Shaping a nanobody against a universal stress protein

How can a binder cover exposed nonpolar side chains while accommodating the charges around them? That is the problem at this site on a universal stress protein from Methanobacteriales, where a hydrophobic strand lies beside helices bearing acidic and basic residues. Burying hydrocarbon is generally favorable, but taking water from a charged or polar group is costly unless a new partner replaces it.

The target sequence is: MFNTIMVPTDGSEYSQKAEDTALALAKKLDSTVVAVHIIDEKLIYPYEVLEEEGKSILHKVQEKGEEIGVKVDEILIVGSPTNDMAKITEKAGADLVVMSTHGKTGLERLIMGSVAESALKKIPVPVLLVKKG

The starting nanobody is: EVQLVESGGGLVQPGRSLTLSCAASGFNVGIHNMGWYRQAPGKQRELVAAIMRRSTKYADSVKGRFTISRDNAKNSIYLQMNSLRPEDTALYYCARGFFVENRDDFDYWGQGTQVTVSS

Backbone model:
Amino acid sequence: MFNTIMVPTDGSEYSQKAEDTALALAKKLDSTVVAVHIIDEKLIYPYEVLEEEGKSILHKVQEKGEEIGVKVDEILIVGSPTNDMAKITEKAGADLVVMSTHGKTGLERLIMGSVAESALKKIPVPVLLVKKG
Amino acid sequence: EVQLVESGGGLVQPGRSLTLSCAASGFNVGIHNMGWYRQAPGKQRELVAAIMRRSTKYADSVKGRFTISRDNAKNSIYLQMNSLRPEDTALYYCARGFFVENRDDFDYWGQGTQVTVSS
């Protein structure tokens, strides 16, 4: 059944709801969670800052899992949120993806919604969408 | 539209040197883990060298002889191969990784350039 649950996260309040859903489900199913953060390869911002931020985001998910006895593996990726989600799902060994329909940035209302829809078309396993409202 | 184009392969005598080049387009080599793999006839593909943001990694069989480097201005990586041996004969591939840490998992490959070391 769902033994490995992947949760893509950008650290936003929307992604945190997806994290909490994935963790609660993993607890009930005795599953492992794989938290994934994608550093957008098109960003020019200092990579060390983006890497440190990404590690912090993932570590917080692991800490939440530890509090409830759920194993969380952390995966940090440089790539494309739109194009690489299917490949990441395969590399994570996931049989369920839990993701938010929205994320954060200056344009996140429209861009992150479009990313979630695009990612759905490419993901080869069941997807549980966590909506904002 | 990610492309990796290897060049610089050829036929060389044992003990000589070659420099392989890999020109990348569609992404920045400076922010990805990059690597060189090789595959000899009838053998499995093996990691030769990898370059990460803070470190490099080499197969034991090439340590001290091969050097991987990166030139961000040319969006390219290189493999300097010194003291070549017949067992270095292989098709050499440039590869791009997705993972930031502790991973030799490379998911995008070039077409390869042949290196043949023979007397």

All structures and binding outcomes here are computed, so experiments might show something different. Each trial is compared with the baseline, the best design so far. Numbering runs sequentially along each chain, without an antibody scheme, and residues belong to the binder unless marked as the target's.

Problem 1. Is F98->L, in CDR3, a gain-of-affinity substitution?

Solution. Yes, predicted affinity improves. Phenylalanine rests against target I77, D84 and K87. Leucine gives up the lysine but keeps the other two, along with the backbone hydrogen bond to target V78, while Y108 picks up target K87. A smaller side chain may fit more comfortably between strand and helix. L98 joins the baseline.

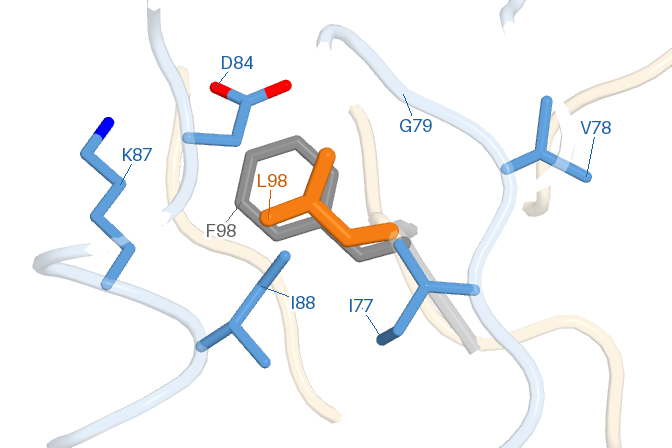
F98->L near target I77, V78, D84 and K87, with the old side chain gray, the new one orange and target residues blue. These views use one predicted model apiece and draw its polar contacts as dashes; the discussion ignores those that don't recur across predictions.

Problem 2. Which direction does affinity move with H32->N in CDR1?

Solution. Upward, in the model. Histidine hydrogen-bonds to target E41 and leans on target V78, whereas asparagine hydrogen-bonds to the backbone of that valine. Its short amide plausibly suits a polar group on the strand that needs a partner. N32 is carried forward.

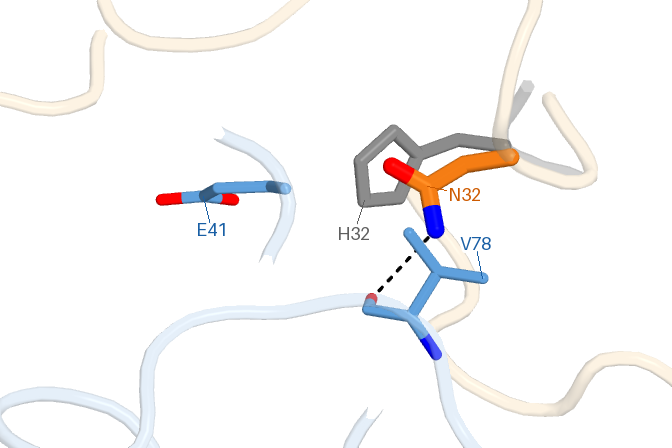
H32->N beside target E41 and V78.

Problem 3. Would you expect N32->W, together with R53->H in CDR2, to help the binder engage the target?

Solution. No, the pair is predicted to hinder engagement severely. In the baseline, N32 bonds to the target V78 backbone and R53 forms a salt bridge with target E51. The variant cannot be placed reliably, so there are no new contacts to read, and this trial alone cannot divide the blame. Neither substitution is kept.

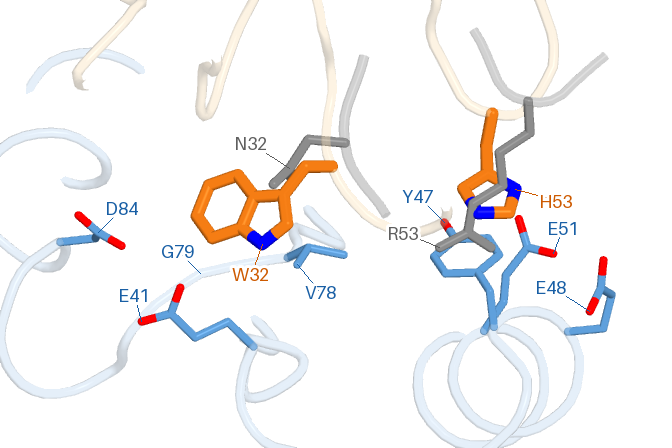
N32->W and R53->H with target E41, Y47, E51 and V78.

Problem 4. How does R96->Y, in CDR3, compare with the baseline?

Solution. It probably underperforms. Arginine makes a salt bridge with target E41, while tyrosine only grazes target E41 and V78. I31 also loses touch with that glutamate. Removing the charge pair likely costs more than is recovered elsewhere, even with a new bridge from R53 to target E48. R96 stays.

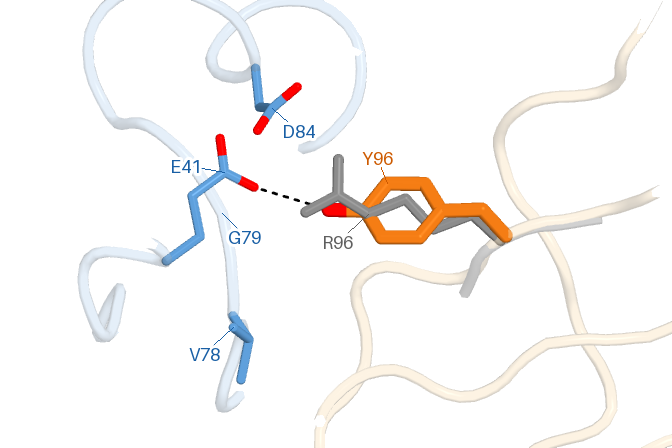
R96->Y near target E41, V78 and D84.

Problem 5. Does F99->W, in CDR3, leave affinity intact?

Solution. Yes, computed affinity is about the same. Phenylalanine touches target I75, I77 and K91, and tryptophan retains the first and last. The larger ring finds no new partner, so its extra surface seems to go unused. The baseline keeps F99.

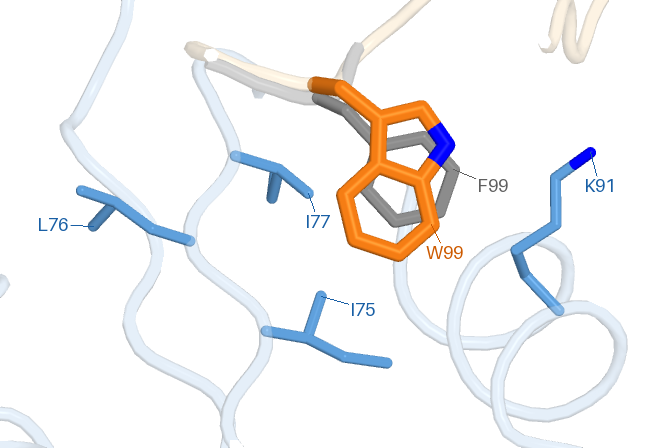
F99->W beside target I75, I77 and K91.

Problem 6. Does the variant with R53->S in CDR2 and V100->W in CDR3 bind less well than the baseline?

Solution. Yes, it is predicted to bind far less well. Serine touches target Y47 in place of the salt bridge to target E51. Valine nestles against target E51, L76 and I77, but tryptophan finds no lasting contact. The binder shifts, losing its backbone bonds to target L76 and V78. The bulky ring may disrupt strand pairing, although the two effects are not separated. Both substitutions are dropped.

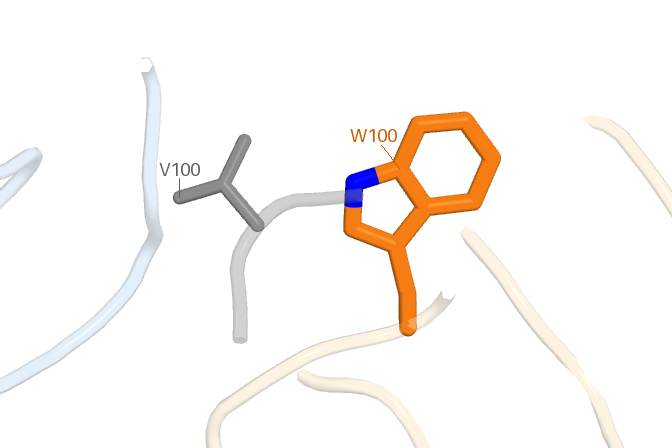
V100->W, with the old binder laid onto the new pose.

Problem 7. Is F99->I a gain-of-affinity substitution?

Solution. No, predicted affinity is essentially unchanged. Isoleucine keeps only the contact with target I75, letting go of target I77 and K91. Since three different hydrophobic residues perform alike here, those additional contacts appear dispensable. F99 remains.

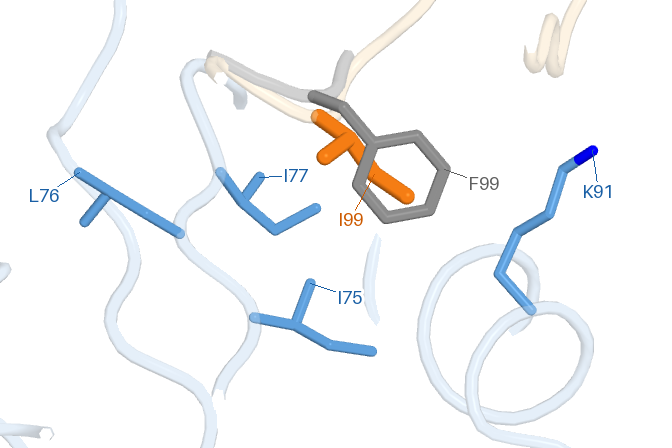
F99->I beside target I75, I77 and K91.

Problem 8. Which way does affinity move with R53->H alone?

Solution. Nowhere much, as modelled. Histidine trades the salt bridge with target E51 for packing against target Y47, so that bridge seems replaceable. This also points to N32->W, alone or in combination, as the source of the loss in trial 3. R53 is retained.

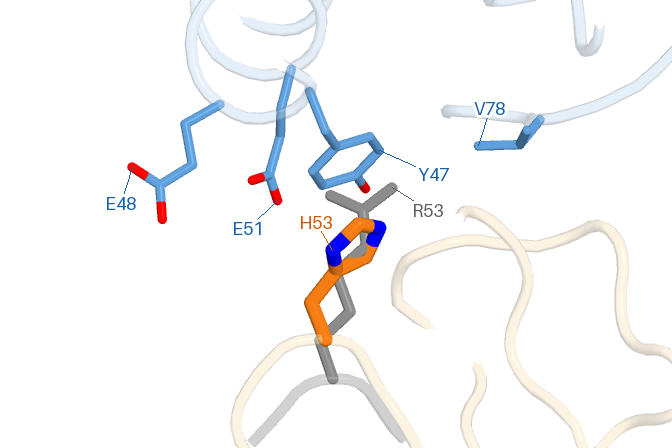
R53->H near target Y47, E48 and E51.

Problem 9. Would you expect F106->W, in CDR3, to help engagement?

Solution. No, predicted engagement seems unaffected. F106 hydrogen-bonds to target K91 through its backbone, and tryptophan merely brushes that lysine. Neither ring appears to do much at the interface, which could explain the tolerance. The baseline stands.

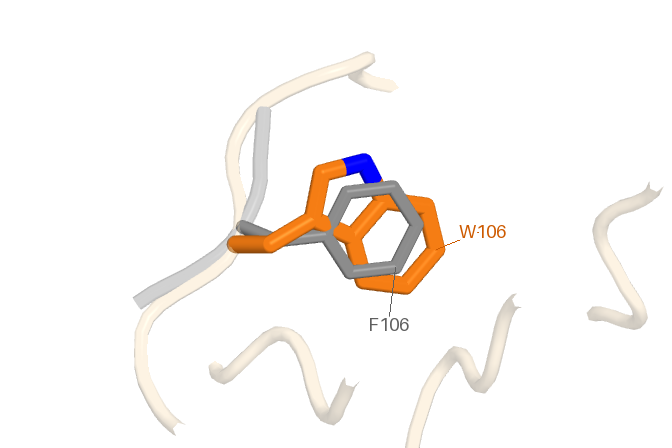
F106->W, with no target residue close enough to be drawn.

Problem 10. How does V100->H fare against the baseline?

Solution. It probably underperforms by a wide margin. Histidine keeps the backbone bond to target L76 and adds hydrogen bonds to target Y47 and E51, but loses valine's packing on target I77. The contacts alone do not explain so large a drop. Compact, beta-branched valine may suit strand pairing better, and burying a polar ring may cost more than its bonds repay. V100 stays.

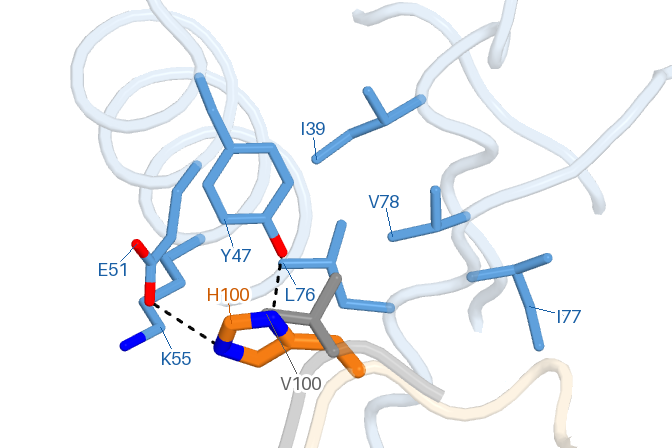
V100->H among target Y47, E51, L76 and I77.

Problem 11. Does L98->W leave affinity intact?

Solution. No, predicted affinity drops sharply. Tryptophan keeps leucine's contacts and also reaches target K87, I88 and K91. However, F106, D107 and Y108 each lose a contact with that helix, suggesting that the ring crowds its own neighbors. This fits leucine's earlier advantage over phenylalanine. L98 is kept.

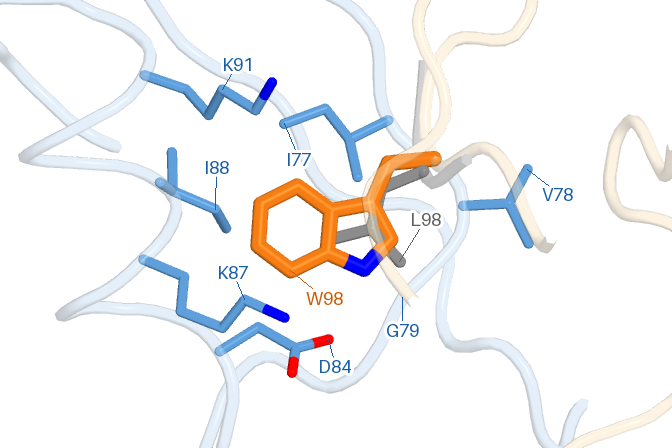
L98->W among target I77, D84, K87, I88 and K91.

Problem 12. Does the variant with R54->G in CDR2 and D107->W in CDR3 bind less well than the baseline?

Solution. No, it is predicted to bind better. Position 54 has no stable target contact before or after. Aspartate 107 touches target K87 and K91, forming a salt bridge with the latter. Tryptophan gives up aspartate's polar bonds but lies against both lysines and reaches target I77 and I88. Lysine's hydrocarbon stem can support a ring, so nonpolar burial is a plausible cause, though glycine may contribute. Both substitutions enter the baseline.

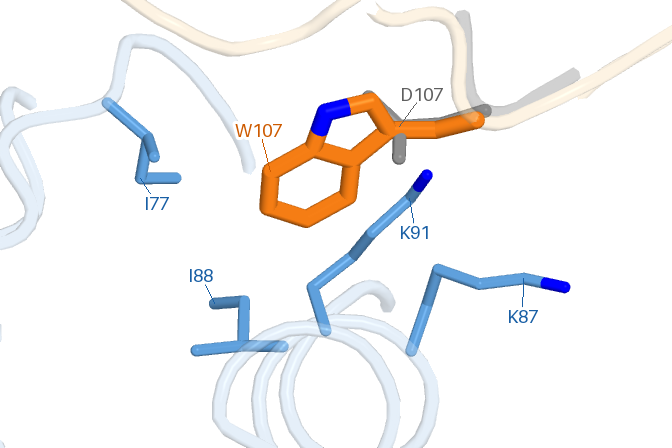
D107->W among target I77, K87, I88 and K91.

Problem 13. Is E101->D, in CDR3, a gain-of-affinity substitution?

Solution. No, computed affinity hardly changes. Neither acid holds a persistent contact with the target, so shortening the side chain while preserving its charge probably disturbs little. E101 remains.

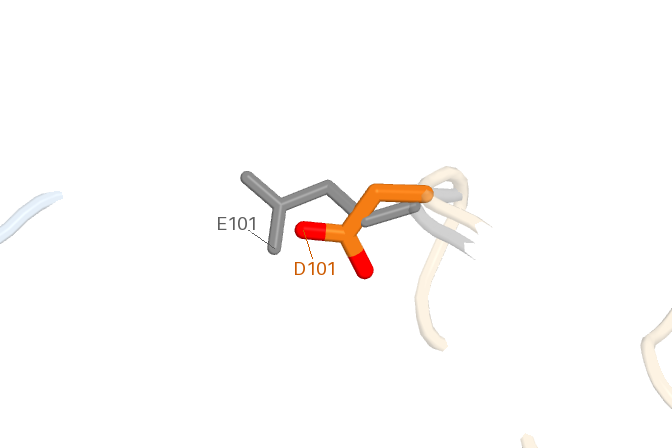
E101->D, with no target residue near enough to be shown.

Problem 14. Which direction does affinity move with I31->V and N32->S, both in CDR1?

Solution. Downward, by prediction. Isoleucine touches target E41, Y47 and V78, but valine reaches only the last. Serine loses asparagine's bond to the target V78 backbone. Both smaller side chains seem to fall short of their partners, though neither is tested alone. The baseline keeps I31 and N32.

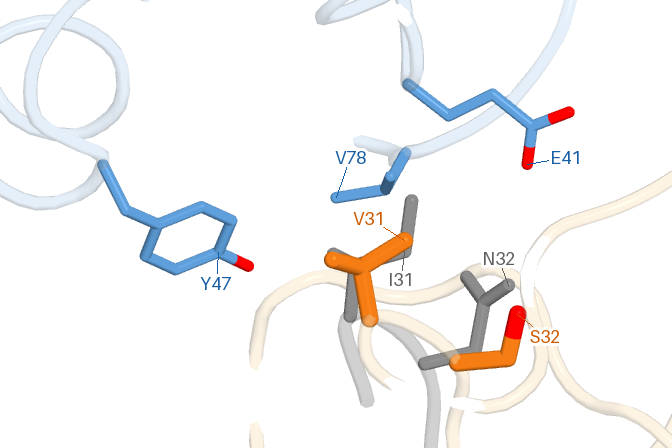
I31->V and N32->S near target E41, Y47 and V78.

Problem 15. Would you expect W107->L to help engagement?

Solution. No, it is predicted to hinder engagement greatly. Leucine touches only target K91, giving up target I77, K87 and I88, and F106 loses its backbone bond to target K91. Hydrophobicity alone appears insufficient without the indole's breadth to span strand and helix. W107 stays.

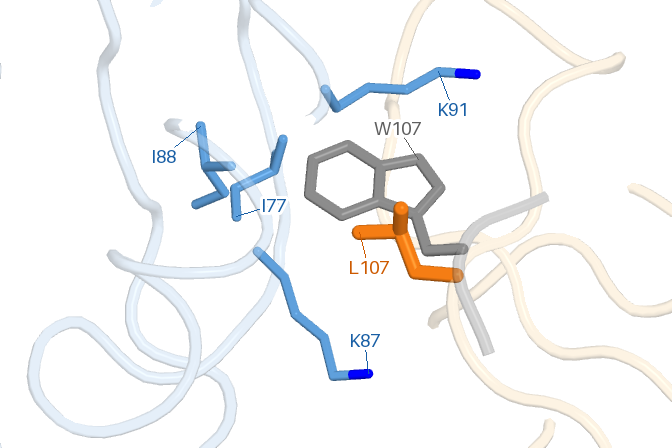
W107->L among target I77, K87, I88 and K91.

The best design carries F98->L, H32->N, R54->G and D107->W. It has a confidently modelled interface and is predicted to bind far better than the starting nanobody.

Its sequence is: EVQLVESGGGLVQPGRSLTLSCAASGFNVGINNMGWYRQAPGKQRELVAAIMRGSTKYADSVKGRFTISRDNAKNSIYLQMNSLRPEDTALYYCARGLFVENRDDFWYWGQGTQVTVSS

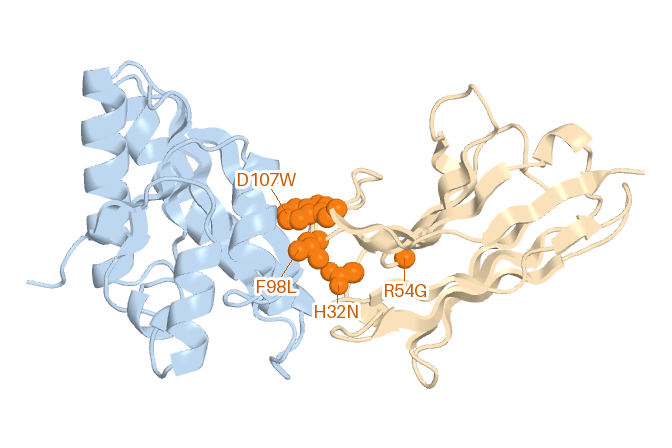
The final complex, with the target pale blue, the binder pale orange and side chains that differ from the start as orange spheres.

For this target, the predictions favor backbone pairing of positions 98 and 100 with target V78 and L76, supported by compact hydrophobic side chains: leucine at 98 and valine at 100. Around that core, they favor asparagine at 32 to bond with the strand, arginine at 96 to pair with target E41, and a broad aromatic at 107 to cover target I77 and the adjacent helix. Positions 53, 99, 101 and 106 tolerate the single substitutions tried. The changes to avoid are large rings at 98 or 100 and probably 32, shortening 31 and 32 together, replacing the charge at 96 with tyrosine, and shrinking 107.